Researcher: The target is an NlpC/P60 domain-containing protein.

Target sequence: MKKILLLALLAVFFTSCKSTSTTVSKKESKSENKYVVNHLIEKATDNIGVRYKAGGTSKSGYDCSGLVFTTFQSENITLPRSSYDQAKIGKVIKFNDAKKGDLIFFKTNRSKQINHVGLITEVNSSEIKFVHSSTSKGVIISSTKEAYYQNSFVQINRIVE

Starting minibinder: SMSEEERKMMIEMLEMMMQMLADVMQKLFRRRHRVEEMRRRGGGRNAEMYDRMIRRLDRMIEELQKMHDMLFEMVQELEQ

Folding the sequences together gives this model.
């Protein structure tokens, strides 16, 4: 009786080997995605100071979704061109589960639909910082502690796991 | 000489105007994108009509961008 139960426990351990292999794969994938996320943030923040330009996708000027579009394309990830359509891509993430590399979406200026997007660069316990092309200031880092962005926040989407 | 309070109020007004221009330009750009989609779906039918619509939208966006650029420069001067 006890020896049979011990053999059954050993058999359960052998089936767990596939789980261990899966865990190793998840660790490697997580490390690779961390590199991708850091590169996206580096590419986006390299544009700080570039002025706002409607329809812009280069250093001659960006709009909000144009900065995100161009940044993700550097990693061969093609997003839709508009912020409204970008908000439909990936997995919606709770505010408290946000992490750098996620996209953050807003309804600014009493818009009826999502009209603004940024790339999250840093997450603290109560604050999210993001790089975006501001309509009045060009490409800058802003924060959810600013009332304007706190009050206009809609959702966060994860593209890169 | 402009007071600090007057300067701040003027900057806020100019930035609000810049936001309004950007909102209009975004709407025009979305319309431009829809016209491009219609042109592509038409397989060449009415191509000249769609091309004229796109050129007109591009002209409108360009003129609004010039106004936005001028307002941006004014804000930069006031912040110095």

Modeller: Every structure and binding effect discussed here is predicted by computation rather than measured in a laboratory.

Researcher: Round 1 combines Q26L, F29L and D69N. In the binder, Q26 hydrogen-bonds to the target's Y52, F29 rests on its G55, and D69 forms a salt bridge with its R51. How would binding shift?

Modeller: It would probably weaken sharply, with no reliable bound arrangement. Leucine cannot make the hydrogen bond and asparagine lacks the charge, but no single substitution can be blamed. The starting design remains the parent sequence.

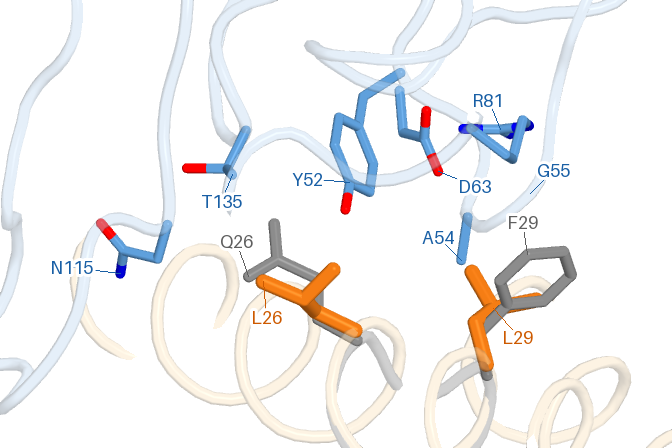
Q26L and F29L overlaid on the parent's pose near Y52, A54 and G55, with old side chains gray, new ones orange and target residues blue. Dashes in these pictures mark polar contacts in a single prediction; the discussion ignores those that don't recur across predictions.

Researcher: Round 2 is D23Y, replacing a first-helix aspartate that hydrogen-bonds to the target's N109. Does it cost us binding?

Modeller: Yes, a large loss is predicted, and the binder's placement becomes uncertain. In this sequence, the ring may be unable to substitute for aspartate's polar contact.

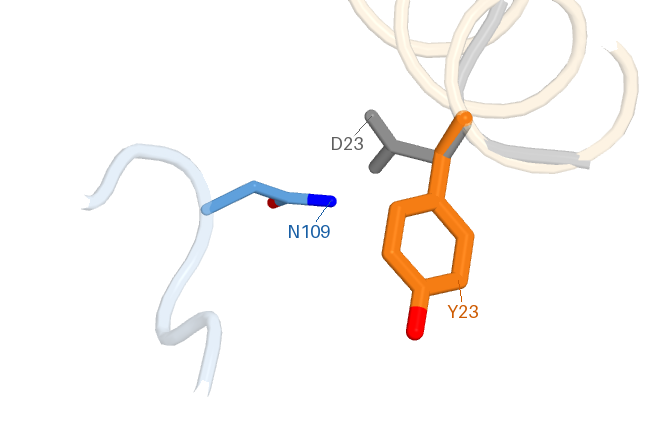
D23Y overlaid on the parent's pose beside target N109.

Researcher: In round 3, the binder's M25 lies against the target's A54. Rate M25D: helps, hurts, or neutral?

Modeller: It is predicted to hurt badly, leaving no dependable pose. A short, charged side chain is probably a poor partner for alanine's methyl group.

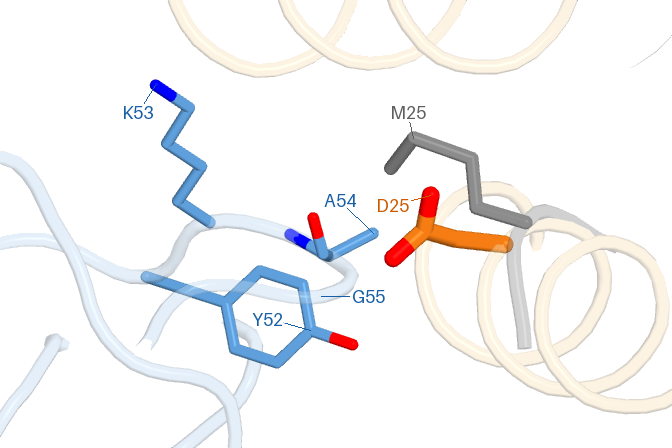
M25D overlaid on the parent's pose near target Y52, K53, A54 and G55.

Researcher: Round 4 brings E15H, H68Y and D69Q. E15 touches the target's S136 and pairs with its K137. H68 meets the target's Y52 and hydrogen-bonds to its T135 backbone, while D69 pairs with its R51. How would binding respond?

Modeller: It would likely weaken greatly, and no convincing complex emerges. Both acidic partners disappear as a larger ring arrives, so their effects cannot be separated.

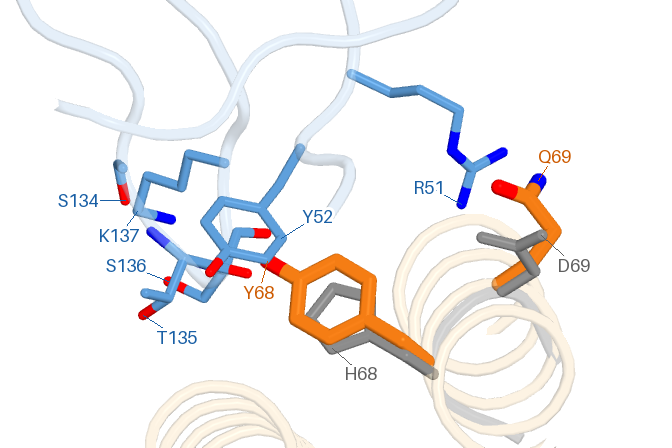
H68Y and D69Q overlaid on the parent's pose near target R51, Y52 and T135.

Researcher: Round 5 tries M25K, at the methionine touching the target's A54. Is there a cost?

Modeller: Yes, predicted binding falls steeply, without a trustworthy pose. Lysine has methionine's reach but fares like aspartate, suggesting that this spot dislikes either charge.

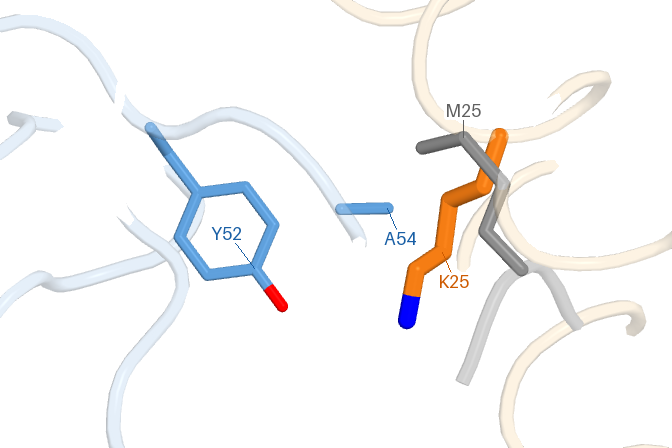
M25K beside target Y52 and A54.

Researcher: Round 6 alters the second-helix aspartate paired with the target's R51. How do you rate D69E?

Modeller: It is expected to hurt severely, with the binder's position unresolved. The charge is unchanged, so the extra methylene may put the carboxylate in the wrong place.

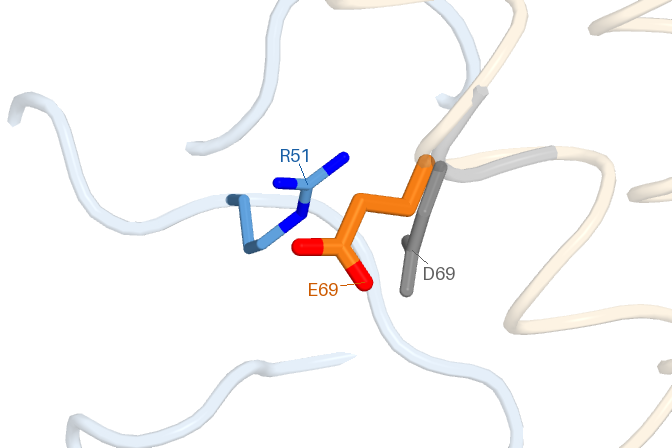
D69E overlaid on the parent's pose beside target R51.

Researcher: Round 7 joins M25Q, F29Y and H68A. The old residues contact the target's A54, its G55, and its Y52 and T135, respectively. Which way would binding move?

Modeller: Probably far downward, with no settled pose. Added polarity at 25 and 29, or removal of the ring at 68, could be responsible.

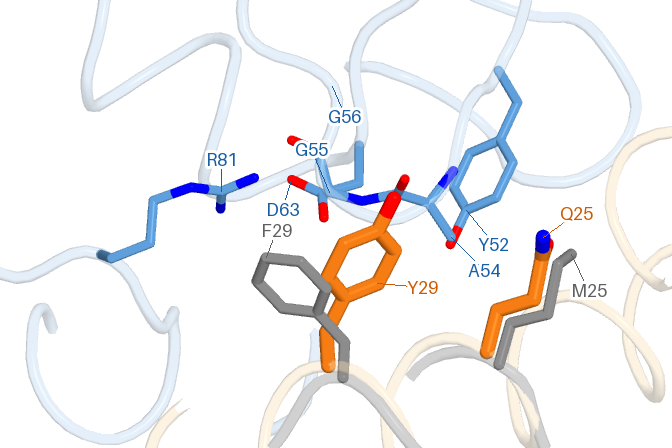
F29Y and M25Q overlaid on the parent's pose near target Y52, A54 and G55.

Researcher: Round 8 is D23S, again where the binder hydrogen-bonds to the target's N109. Do we give up any binding?

Modeller: Yes, a great deal in the prediction, which finds no reliable placement. Serine can form hydrogen bonds, but may be too short to reach this partner.

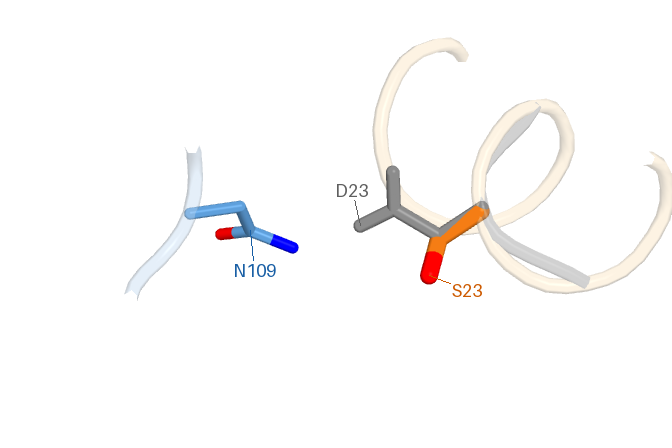
D23S overlaid on the parent's pose beside target N109.

Researcher: Round 9 returns to the salt bridge with the target's R51. Is D69H helpful, harmful or neutral?

Modeller: Very harmful, as modelled, and the pose is uncertain. Histidine is bulkier and mostly uncharged, so it probably cannot hold arginine as aspartate does.

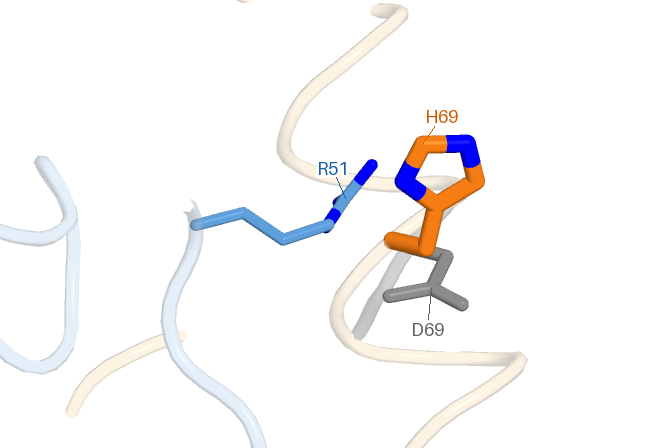
D69H overlaid on the parent's pose beside target R51.

Researcher: Round 10 combines Q19D, A22F and D69A. Q19 touches the target's N109 and hydrogen-bonds to its T135, A22 sits against its Y52 and T135, and D69 pairs with its R51. How would binding change?

Modeller: It would likely weaken drastically, with no credible pose. Crowding at 22 and removal of the salt bridge are plausible causes, but neither is isolated. The parent sequence is still the starting design.

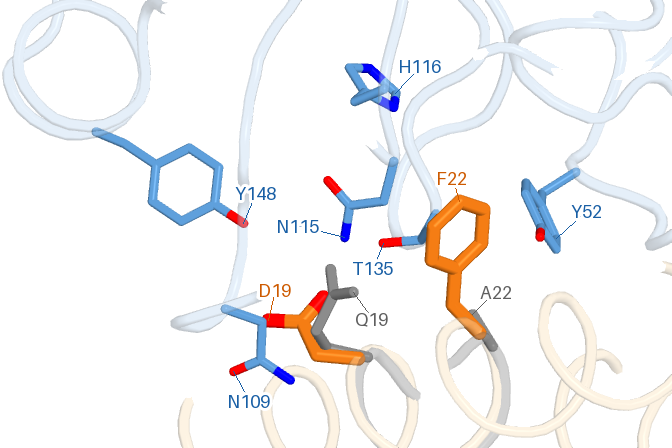
A22F and Q19D overlaid on the parent's pose near target Y52, N109 and T135.

Researcher: Round 11 takes Q19D alone, at the glutamine contacting the target's N109 and T135. Does that cost anything?

Modeller: No, it gains predicted binding. D19 keeps the hydrogen bond to the target's T135 and makes a backbone hydrogen bond with its N109. A compact carboxylate may suit these polar loops better than glutamine. This suggests that round 10's loss came from the accompanying substitutions. Q19D joins the parent sequence.

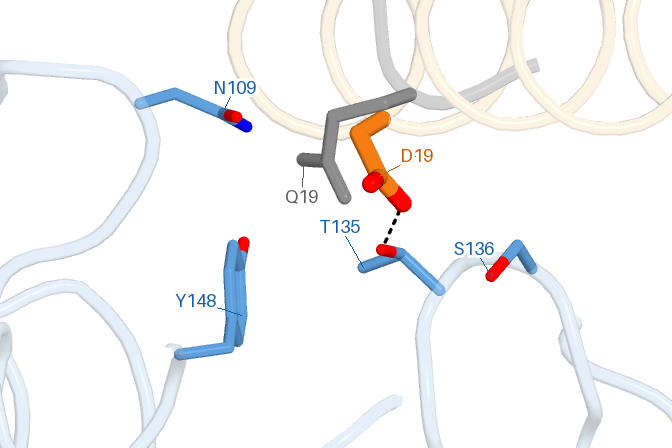
Q19D among target N109, T135, S136 and Y148.

Researcher: In round 12, the binder's E15 touches the target's S136 and forms a salt bridge with its K137. What is your rating for E15D?

Modeller: It is predicted to hurt. D15 still touches S136, but the salt bridge is gone, probably because the side chain is too short. The binder's F72 gains contact with the target's K137 without making up the difference, so E15 stays.

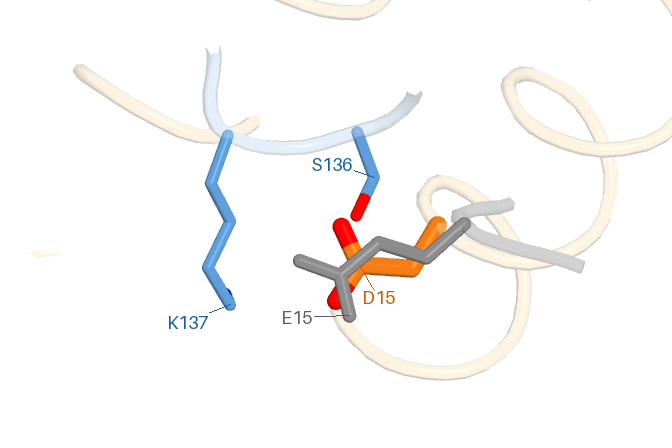
E15D beside target S136 and K137.

Researcher: Round 13 is M18S, at a first-helix methionine resting on the target's S136. How would binding shift?

Modeller: It would probably weaken. S18 keeps that contact, and the binder's F72 picks up the target's K137, but F29 loses the contact it has with the target's A54 in the current parent. Serine covers less surface than methionine, which may loosen the fit. M18 stays.

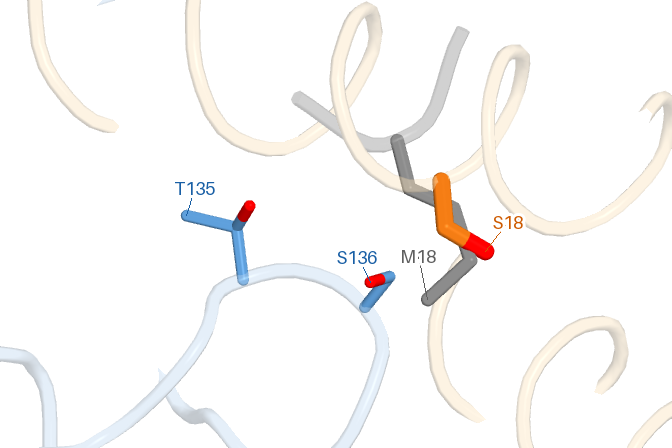
M18S beside target T135 and S136.

Researcher: Round 14 groups M25L, F29M and Q65L. M25 touches the target's A54, and F29 covers its A54 and G55. Q65 lies against the target's K53 and hydrogen-bonds to its A54 backbone. Is any binding sacrificed?

Modeller: Yes, the computed loss is large, and no dependable complex forms. All the replacements are nonpolar, so hydrophobicity alone seems insufficient. Altered shapes or the loss of Q65's amide could matter.

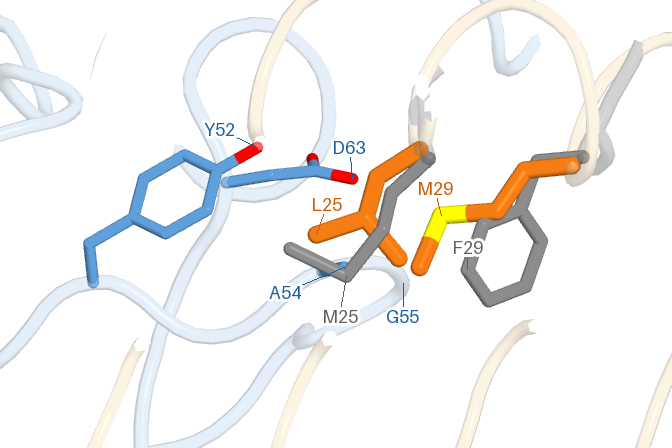
F29M and M25L overlaid on the parent's pose near target Y52, A54 and G55.

Researcher: Round 15 concerns the binder's A22, tucked against the target's Y52 and T135. Rate A22V.

Modeller: It hurts substantially in the prediction. V22 touches the same residues, and the binder's F72 gains the target's K137, so the contacts do not explain the drop. Branched valine may fit a tight space poorly, and it favors helices less than alanine.

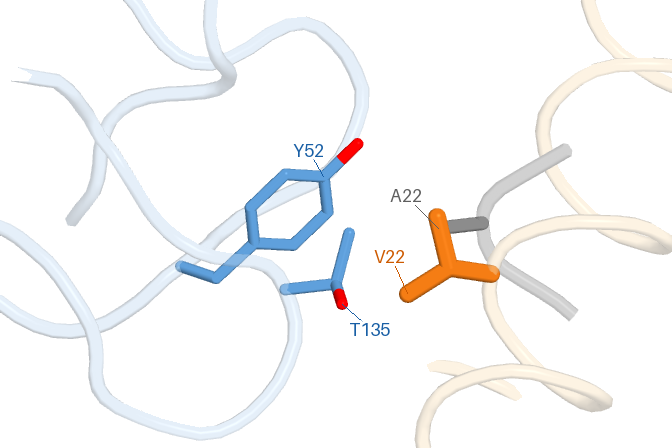
A22V beside target Y52 and T135.

Researcher: Round 16 puts D69V at the salt bridge with the target's R51. What would happen to binding?

Modeller: It would likely weaken severely, leaving the pose undetermined. Valine cannot pair with arginine. Taken with glutamate and histidine, this suggests that both aspartate's charge and its length matter.

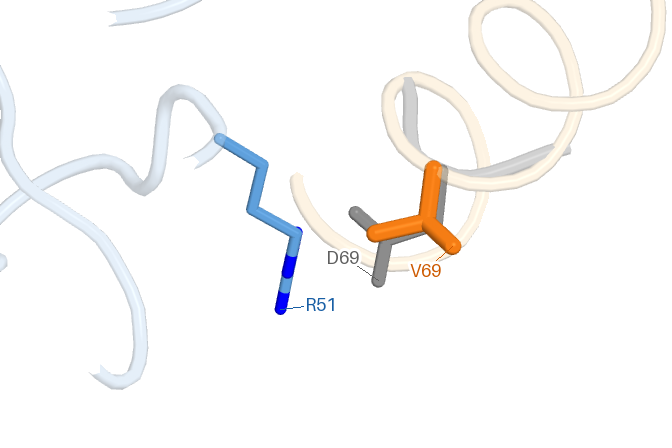
D69V overlaid on the parent's pose beside target R51.

Researcher: Round 17 applies D23Y to the parent sequence carrying Q19D, in which D23 hydrogen-bonds to the target's N115. Does it cost us binding?

Modeller: No, binding is predicted to improve. Y23 gives up that hydrogen bond and lies against the target's N109. The same substitution was very damaging in round 2, and the only difference is Q19D, one helical turn away. Perhaps D19 secures this region enough to accommodate a ring, or benefits from losing a neighboring negative charge. D23Y is carried forward.

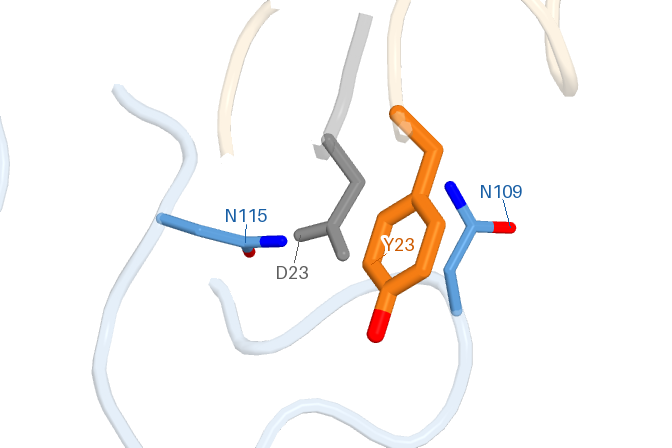
D23Y beside target N109 and N115.

Researcher: Round 18 combines E15R, I61L and H68W. E15 touches the target's S136 and pairs with its K137, and I61 only grazes its A54. H68 meets the target's Y52 and hydrogen-bonds to its T135 backbone. Do they help, hurt or change nothing?

Modeller: Together they are predicted to help, and all are kept. R15 touches the target's S136 and K137 without a salt bridge, while L61 makes no lasting contact. W68 retains the backbone hydrogen bond and spreads across the target's R51, Y52, T135 and S136.

Elsewhere, the binder's M25 moves from the target's A54 to Y52. Q65 gains the target's R51 but loses its bond to the A54 backbone, and Y23 leaves the target's N109. Tryptophan's broad ring, which still offers an NH donor, could explain the gain, but no variant separates the substitutions.

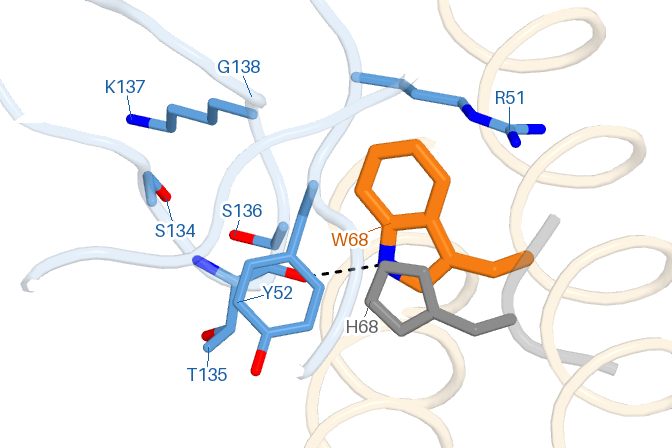
H68W among target R51, Y52, T135, S136 and K137.

Researcher: Which design is best overall?

Modeller: The one carrying E15R, Q19D, D23Y, I61L and H68W. Its predicted binding is far better than the starting design's, and its interface is modelled with confidence.

Final sequence: SMSEEERKMMIEMLRMMMDMLAYVMQKLFRRRHRVEEMRRRGGGRNAEMYDRMIRRLDRMLEELQKMWDMLFEMVQELEQ

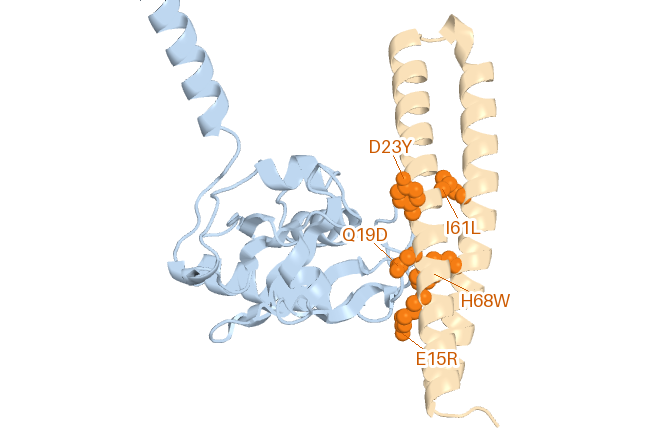
The whole final complex, with the target pale blue, the binder pale orange and side chains that differ from the start as orange spheres.

Researcher: What does this target want from a binder?

Modeller: The predictions favor two helices covering the target's R51 to G55 and T135 to K137 stretches. On the first helix, they favor a long side chain at 15, methionines at 18 and 25, and a small alanine at 22. Aspartate at 19 hydrogen-bonds to the target's T135 and S136. Q26 bonds to the target's Y52 and F29 covers its A54 and G55, though neither was changed alone.

On the second helix, the clearest preference is aspartate at 69, paired with the target's R51. Tryptophan at 68 spans both target stretches, though its support comes from a combined change. Q65 supplies an amide for the target's Y52 backbone, and F72 a ring against its K137.

The predictions argue against replacing D69, even with glutamate, putting charge at 25, enlarging 22, or shortening 15 or 18. Position 23 depends on context: tyrosine is favored there only once aspartate occupies 19.